# Fitting a minibinder around a phenylalanine on a Roadblock/LAMTOR2 domain

A phenylalanine sits at the heart of this binding site, on a helical surface lined with methionine, valine and isoleucine. Beside it runs a strand whose backbone is available for hydrogen bonding. Both belong to our target, a Roadblock/LAMTOR2 domain-containing protein, possibly represented here by a single domain.

Target sequence: MLSIPTRKRTAPTQLLQLAKAEAHNILMNTRGVDFVMICSSDGFELGTVSHKNHHNTTKLAAVSSSILAMVTAFLKEIQLTGCNNITLDADNGKAILTAIPAVHYPMVMVTLSNKEVLLGQLLYSLKKASQTIAEADGE

Starting minibinder: SMKLDIDVDPKGVDVEEIEKRAEKFFKNEKKDMNKYFEENDVSEEEKKYYISMYEDLKEASDEWIKELREAKNQ

A model of the two together, with the target as the first chain:
């Protein structure tokens, strides 16, 4: 992660189109999800799908990148890699940060849901979407 | 609260070393965070945010290590 060039704020158009399609599928096929965002590993929004447009996507992308950076530093200290998901429970819902370990364009998927979401199903869907996007970059 | 989904084989790791390194990490992170607050004009709202994330990660780490130890004993 930390080896990514500091100015890499975009991804190829076709990769972004795939990532947004996967995010859209999660939004439409997962009861309780109301927002999915794709952002660069350094905290820039690359694409967003939602039922409502009332989130501050710039701040959310930056916060999500900060959380992922701290978790990555923790994993490095304990000599492990590969945190698949970070789940944050709040009083009014959940935020799930999912790593997209694309070789050339690593990204993060940020998913916001209500408290009633079936978390196991959501995490499985996020894993499959992440794998699909990462494989498209690495092939 | 925060939960970490880390894919690791419990039988393939030294849980005591992980716990020791995690303790070191959180001690150093707290020190670095407090230094950052002293050296920068950080609002009280921002301080509370960073402290909450620190505490959430520490709690998630403790719970994950507990689960790892339990899985290793099975």
């Amino acid at each position: 992660m930390l080896s990514i060039p500091t100015r890499k704020r975009t991804a190829p158009t076709q990769l972004l189109q795939l990532a947004k399609a996967e995010a859209h599928n999660i939004l439409m096929n997962t009861r309780g999800v109301d927002f999915v965002m794709i952002c660069s590993s350094d905290g820039f929004e690359l694409g967003t799908v939602s039922h409502k447009n009332h989130h501050n996507t710039t701040k959310l992308a930056a916060v999500s990148s900060s959380i992922l950076a701290m978790v990555t530093a923790f994993l490095k200290e304990i000599q492990l890699t590969g945190c698949n998901n970070i789940t944050l429970d709040a009083d009014n819902g959940k935020a799930i940060l999912t790593a997209i370990p694309a070789v050339h364009y690593p990204m993060v998927m940020v998913t916001l849901s209500n408290k009633e979401v079936l978390l196991g199903q959501l995490l499985y869907s996020l894993k499959k979407a992440s794998q699909t996007i990462a494989e498209a970059d690495g092939e | 609260s925060m939960k970490l989904d880390i894919d690791v084989d419990p039988k393939g790791v030294d849980v005591e070393e992980i716990e020791k390194r995690a303790e070191k990490f959180f001690k150093n992170e707290k020190k670095d965070m407090n230094k950052y607050f002293e050296e920068n004009d950080v609002s009280e709202e921002e301080k509370k945010y960073y402290i909450s994330m620190y505490e959430d990660l520490k709690e998630a780490s403790d719970e994950w290590i507990k689960e790892l130890r339990e899985a290793k004993n099975q």

Every structure and binding effect described here is computed rather than measured.

The binder's first strand pairs with target N84, N85, T87 and D89. Its first helix covers target F74, E77 and I78, while its second reaches from target V63 to L80. Each mutant is built on the best design so far, the baseline, and compared with it.

## I18F

I18F is expected to help. Position 18, in the binder's first helix, rests against target I78 with either side chain. The pose shifts, however: binder K3 takes over the backbone bond to target D89 from binder S1, binder D5 pairs with target T87, and binder L4 reaches target L88. The benefit could come from the larger ring or from this rearrangement. I18F joins the baseline.

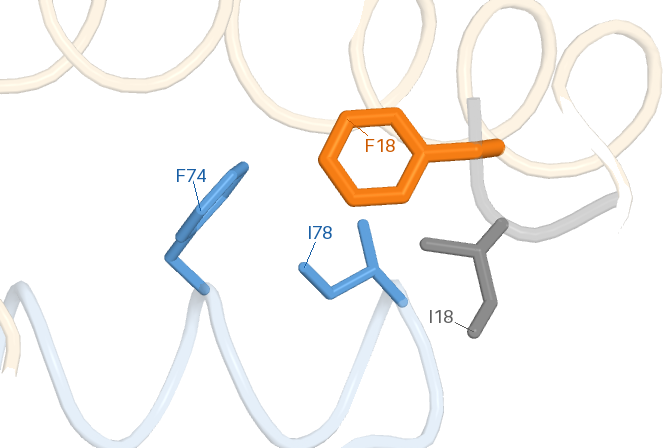
I18F beside target F74 and I78, with the old side chain in gray, the new one in orange and target residues in blue. Dashes in these pictures mark polar contacts in a single prediction; the discussion ignores those that don't recur across predictions.

## K24D/Y49F

Predicted affinity is far lower for K24D/Y49F, and the mutant cannot be placed reliably. In the baseline, binder K24 forms a salt bridge with target E77, and binder Y49 lies against target V63 and I67. Aspartate would turn that salt bridge into repulsion, a plausible cause, though neither replacement is tested alone.

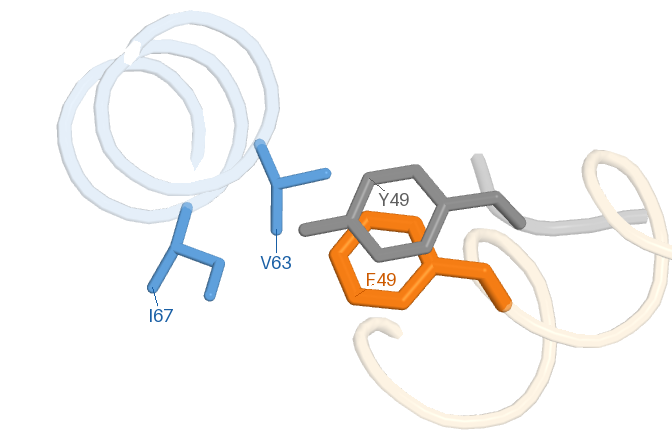
Y49F beside target V63 and I67.

## V8Y/A22E/F26W/L57Y

This mutant ranks far lower, with no dependable binding pose. Three replacements enlarge side chains already touching the target: binder V8 at target L80 and C83, binder F26 at target F74, and binder L57 at target M70, V71 and F74. A22E adds a charge beside the same nonpolar patch. Crowding and charge burial could both contribute.

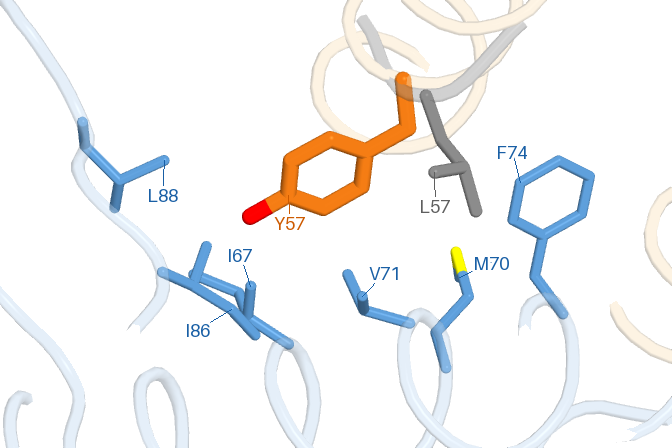
L57Y overlaid on the baseline pose, near target M70, V71 and F74.

## Y49F/M53L

Y49F/M53L brings a predicted gain, and both replacements enter the baseline. On the binder's second helix, F49 keeps the tyrosine's contacts with target V63 and I67. Binder L53 touches target M70 as well as I67, and binder Y50 gains a hydrogen bond to target S66.

Branched leucine may seat the helix more snugly, but the credit belongs to the pair. Since Y49F is tolerated here, K24D becomes the likelier cause of the earlier loss.

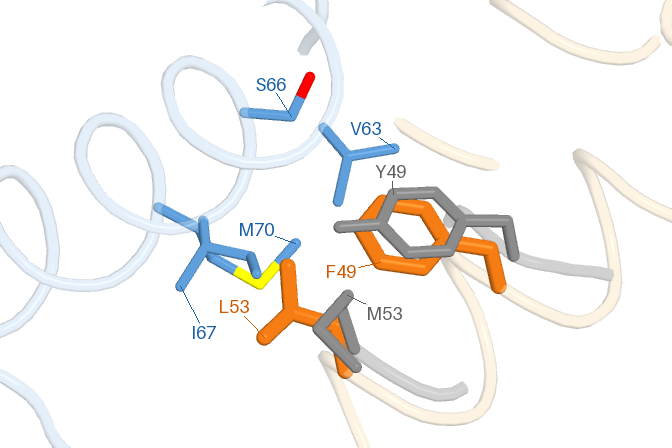
Y49F and M53L with target V63, S66, I67 and M70.

## K3F/L4D/D7L/R21E

This combination is expected to be a far weaker binder, and its placement is uncertain. L4D puts a charge where leucine meets target I86 and L88, and D7L removes a polar side chain that hydrogen-bonds to target N85. R21E replaces a salt bridge to target E77 with like charges. Any of these could matter, and the effect of K3F is hidden among them.

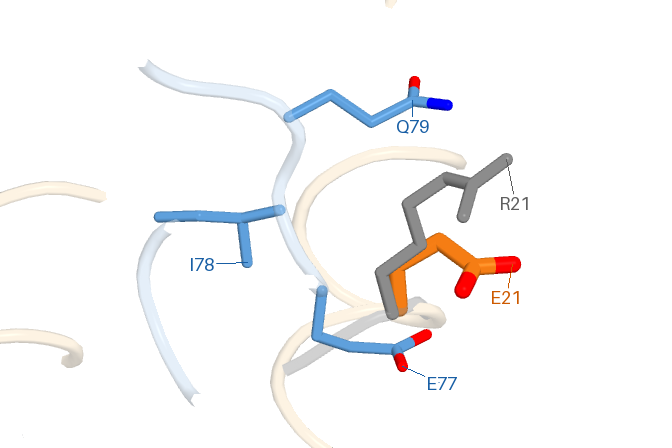
R21E overlaid on the baseline pose, beside target E77, I78 and Q79.

## K3Y/F18I

Predicted affinity is about unchanged with K3Y/F18I, so the baseline stays. Binder I18 still touches target I78, while the strand returns to its starting alignment, with binder Y3 bonding to target T87 and binder S1 to target D89. These are backbone bonds, which may explain why position 3 accepts such a different side chain.

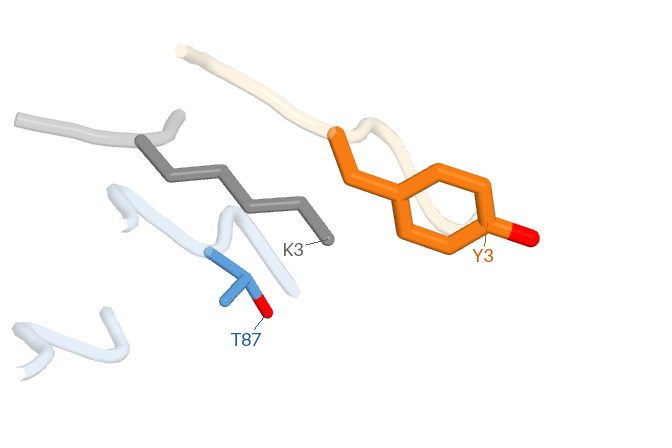
K3Y beside target T87, with the old binder overlaid on the new pose.

## I6L/F18Y/F49M/S61L

Together these replacements are expected to hurt badly. Some contacts actually grow: binder L6 adds target I86, binder Y18 adds target L80, and position 61 stays on target F74. But binder M49 leaves target V63 and I67 for K59, binder E45 loses its salt bridge to that lysine, and binder D7 loses its backbone bond to target N85. The extra packing apparently cannot make up for what is given away.

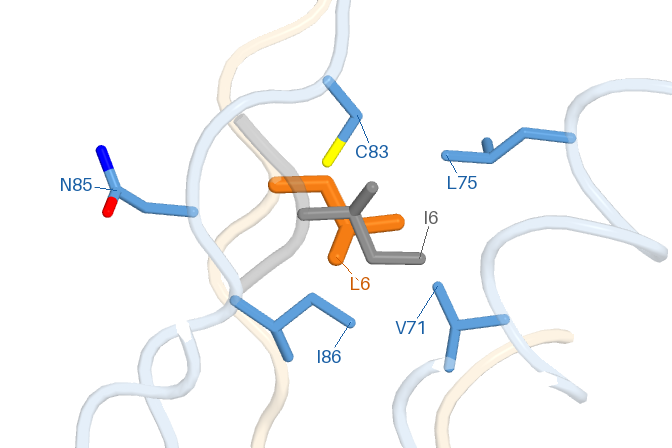
I6L among target V71, L75 and I86.

## D7P/F18I/E29Q/W64L

This mutant ranks higher and becomes the baseline, undoing I18F along the way. In the binder's loop, P7 gives up hydrogen bonds to target N85. Binder L64 only grazes target I78 and L80, where tryptophan covered a wider patch. Binder I18 and Q29 keep their respective contacts with target I78 and M70, and the strand resumes its starting alignment.

The contacts do not explain the gain. Proline might stiffen the loop, but no replacement is isolated.

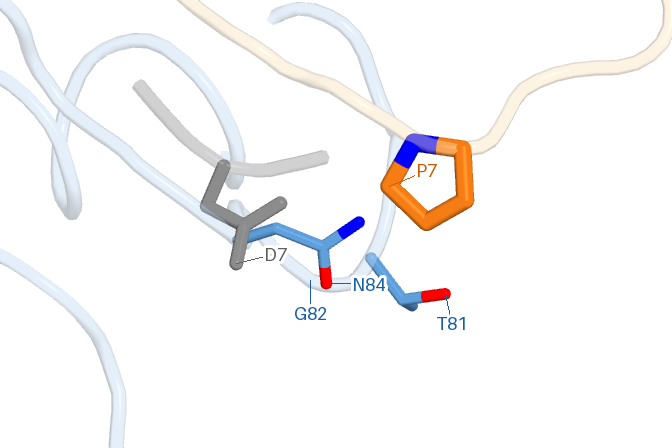
D7P near target T81, G82 and N84, with the old binder overlaid on the new pose.

## L4K

L4K alone causes a large predicted loss and leaves no convincing pose. Binder L4 points from the strand into a pocket formed by target V71, F74, C83 and I86. Lysine would probably have to shed water there without finding a compensating charge. The earlier mutant carrying L4D fits the same reading.

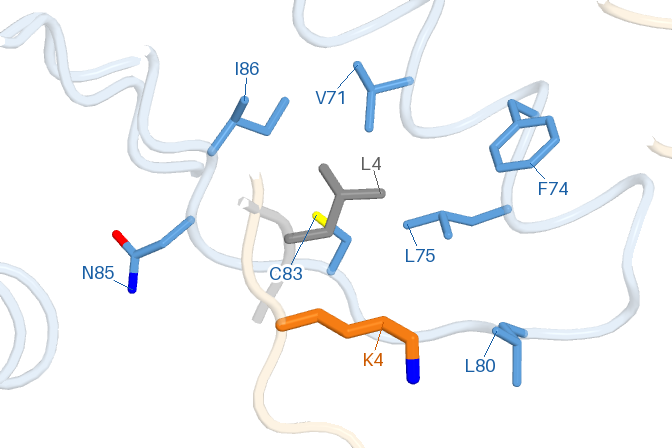
L4K among target V71, F74, C83 and I86.

## F25V/L64V

Predicted affinity is much lower for F25V/L64V. Binder V25 still meets target F74 and E77 but no longer reaches A73, and binder V64 retains only a glancing contact with target L80. The salt bridge from binder E45 to target K59 also disappears. Shrinking both side chains likely leaves the target helix less well covered.

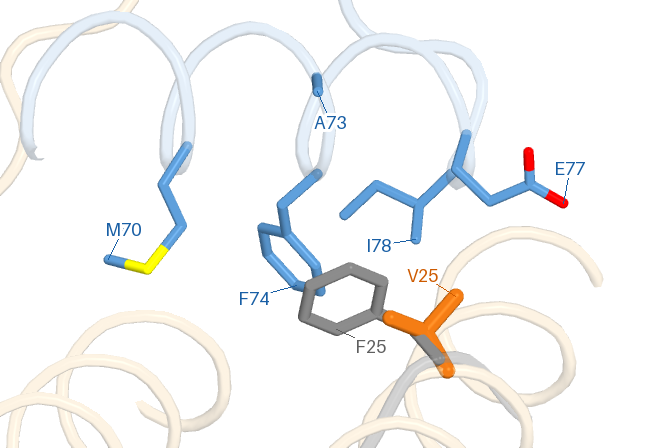
F25V facing target A73, F74 and E77.

## K24Q/F25R/Y54N/L57H

This set ranks far below the baseline and has no reliable pose. Binder K24 and Y54 make only marginal contacts beforehand, whereas binder F25 and L57 both press against target F74. Putting charged arginine and polar histidine beside that ring seems the likeliest problem.

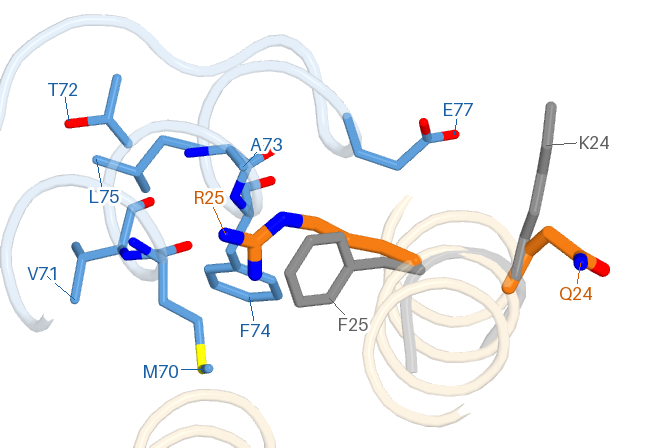
F25R and K24Q overlaid on the baseline pose, near target A73, F74 and E77.

## V13E/R21M/Q29L/L57K

A much weaker binder is expected from these replacements, and no clear pose emerges. R21M removes the charge that pairs with target E77, while L57K brings a charge to target M70, V71 and F74. V13E and Q29L alter smaller contacts with target L80 and M70, so several causes are possible.

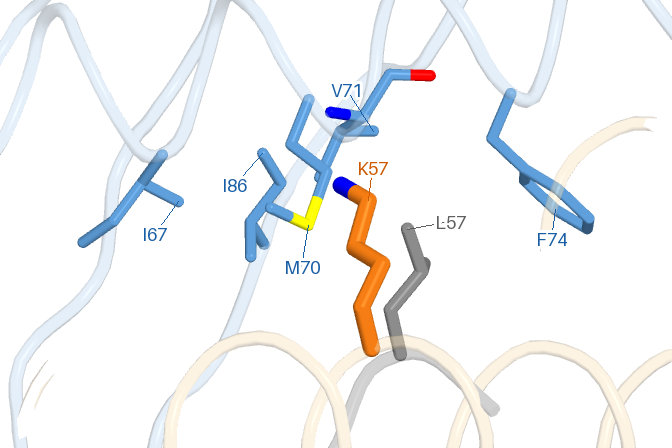
L57K overlaid on the baseline pose, among target M70, V71, F74 and I86.

## D5E/L57K

D5E/L57K also gives a large predicted loss, without a trustworthy pose. Glutamate keeps the charge of binder D5, but its extra length may disturb the hydrogen bond to target N85. L57K is the more drastic change, again setting lysine against a nonpolar surface.

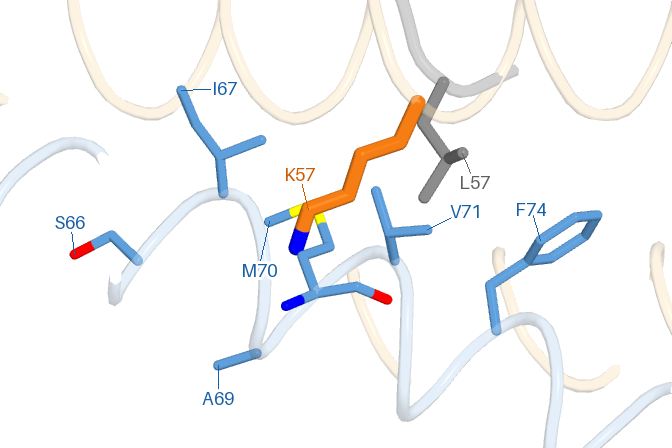
L57K overlaid on the baseline pose, beside target I67, M70, V71 and F74.

## R21H/L57K

R21H/L57K ranks far lower, and its position on the target is unresolved. Histidine, shorter and mostly neutral, is unlikely to reproduce arginine's bonds to the side chain and backbone of target E77. Still, L57K now recurs in large losses with different partners, making it the common suspect.

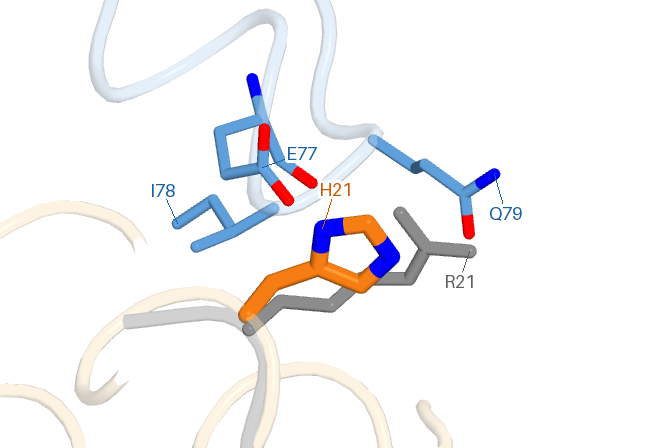
R21H overlaid on the baseline pose, next to target E77, I78 and Q79.

## Y50R/L57F

Y50R/L57F is expected to hurt. Binder F57 keeps leucine's contacts with target M70, V71 and F74, but binder R50 loses the hydrogen bond to target S66 and finds no lasting partner. Binder E45 also loses its salt bridge to target K59. The drop is milder than in the L57K mutants, perhaps because position 57 stays nonpolar.

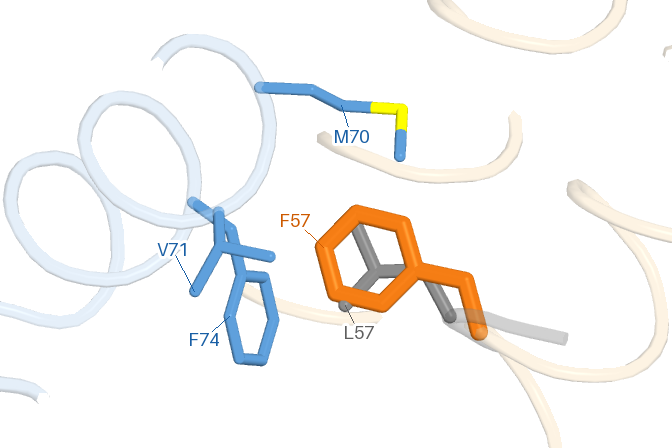
L57F against target M70, V71 and F74.

## M2E/L53A

Predicted affinity falls sharply with M2E/L53A, which has no well-defined pose. Binder M2 normally lies over target I86 and L88, and binder L53 over target I67 and M70. Charging one and truncating the other probably loosens both the strand and the second helix.

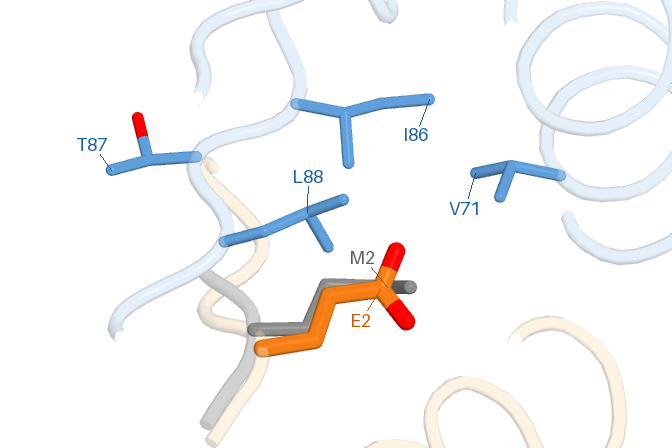
M2E near target V71, I86, T87 and L88.

## R21E/A22V/L57F/L64I

This mutant is expected to be a far weaker binder. Binder V22 gains firmer contact with target F74 and binder F57 keeps leucine's partners, but binder I64 has no steady contact. Binder E21 loses arginine's salt bridge and hydrogen bond, merely brushing target E77 and I78. Charge reversal is a plausible cause, though L57F, shared with another lower-ranked mutant, may contribute.

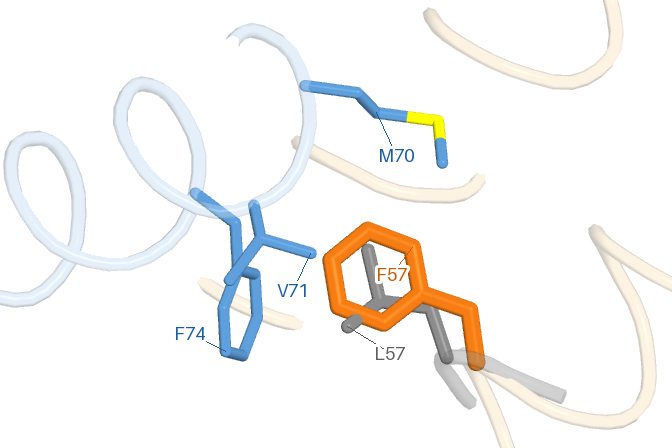
L57F beside target M70, V71 and F74.

## The best design: D7P/E29Q/Y49F/M53L/W64L

Final sequence: SMKLDIPVDPKGVDVEEIEKRAEKFFKNQKKDMNKYFEENDVSEEEKKFYISLYEDLKEASDELIKELREAKNQ

This design ranks far higher than the start, and its interface is predicted with confidence. Its replacements arrive in two groups, so their individual contributions remain unknown.

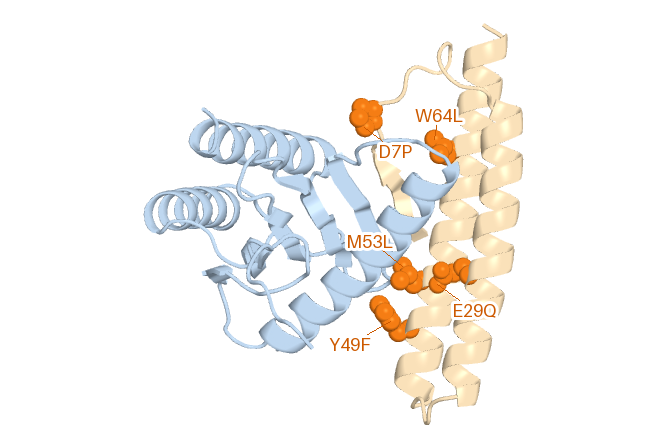
The final complex, with the target in pale blue, the binder in pale orange and the side chains of D7P/E29Q/Y49F/M53L/W64L as orange spheres.

## What this target wants

The predictions favor nonpolar cover for target F74 and its neighbors: leucine at binder positions 4 and 57, and phenylalanine at 25. Binder F49 and L53 extend that cover over target V63, I67 and M70. The binder's first strand pairs with the target's backbone, with binder M2 lying across target I86 and L88.

Around the rim, they favor matched polar partners: binder R21 for target E77, binder Y50 for target S66, and binder E45 for target K59. Binder positions 3 and 18 appear more forgiving, and position 64 does not need tryptophan.

They disfavor charge in the nonpolar core, most clearly at binder position 4 and probably at 2, 25 and 57. Mutants that place acids near target E77, or shrink binder F25 or L53, also rank far lower, although that evidence comes from combined replacements.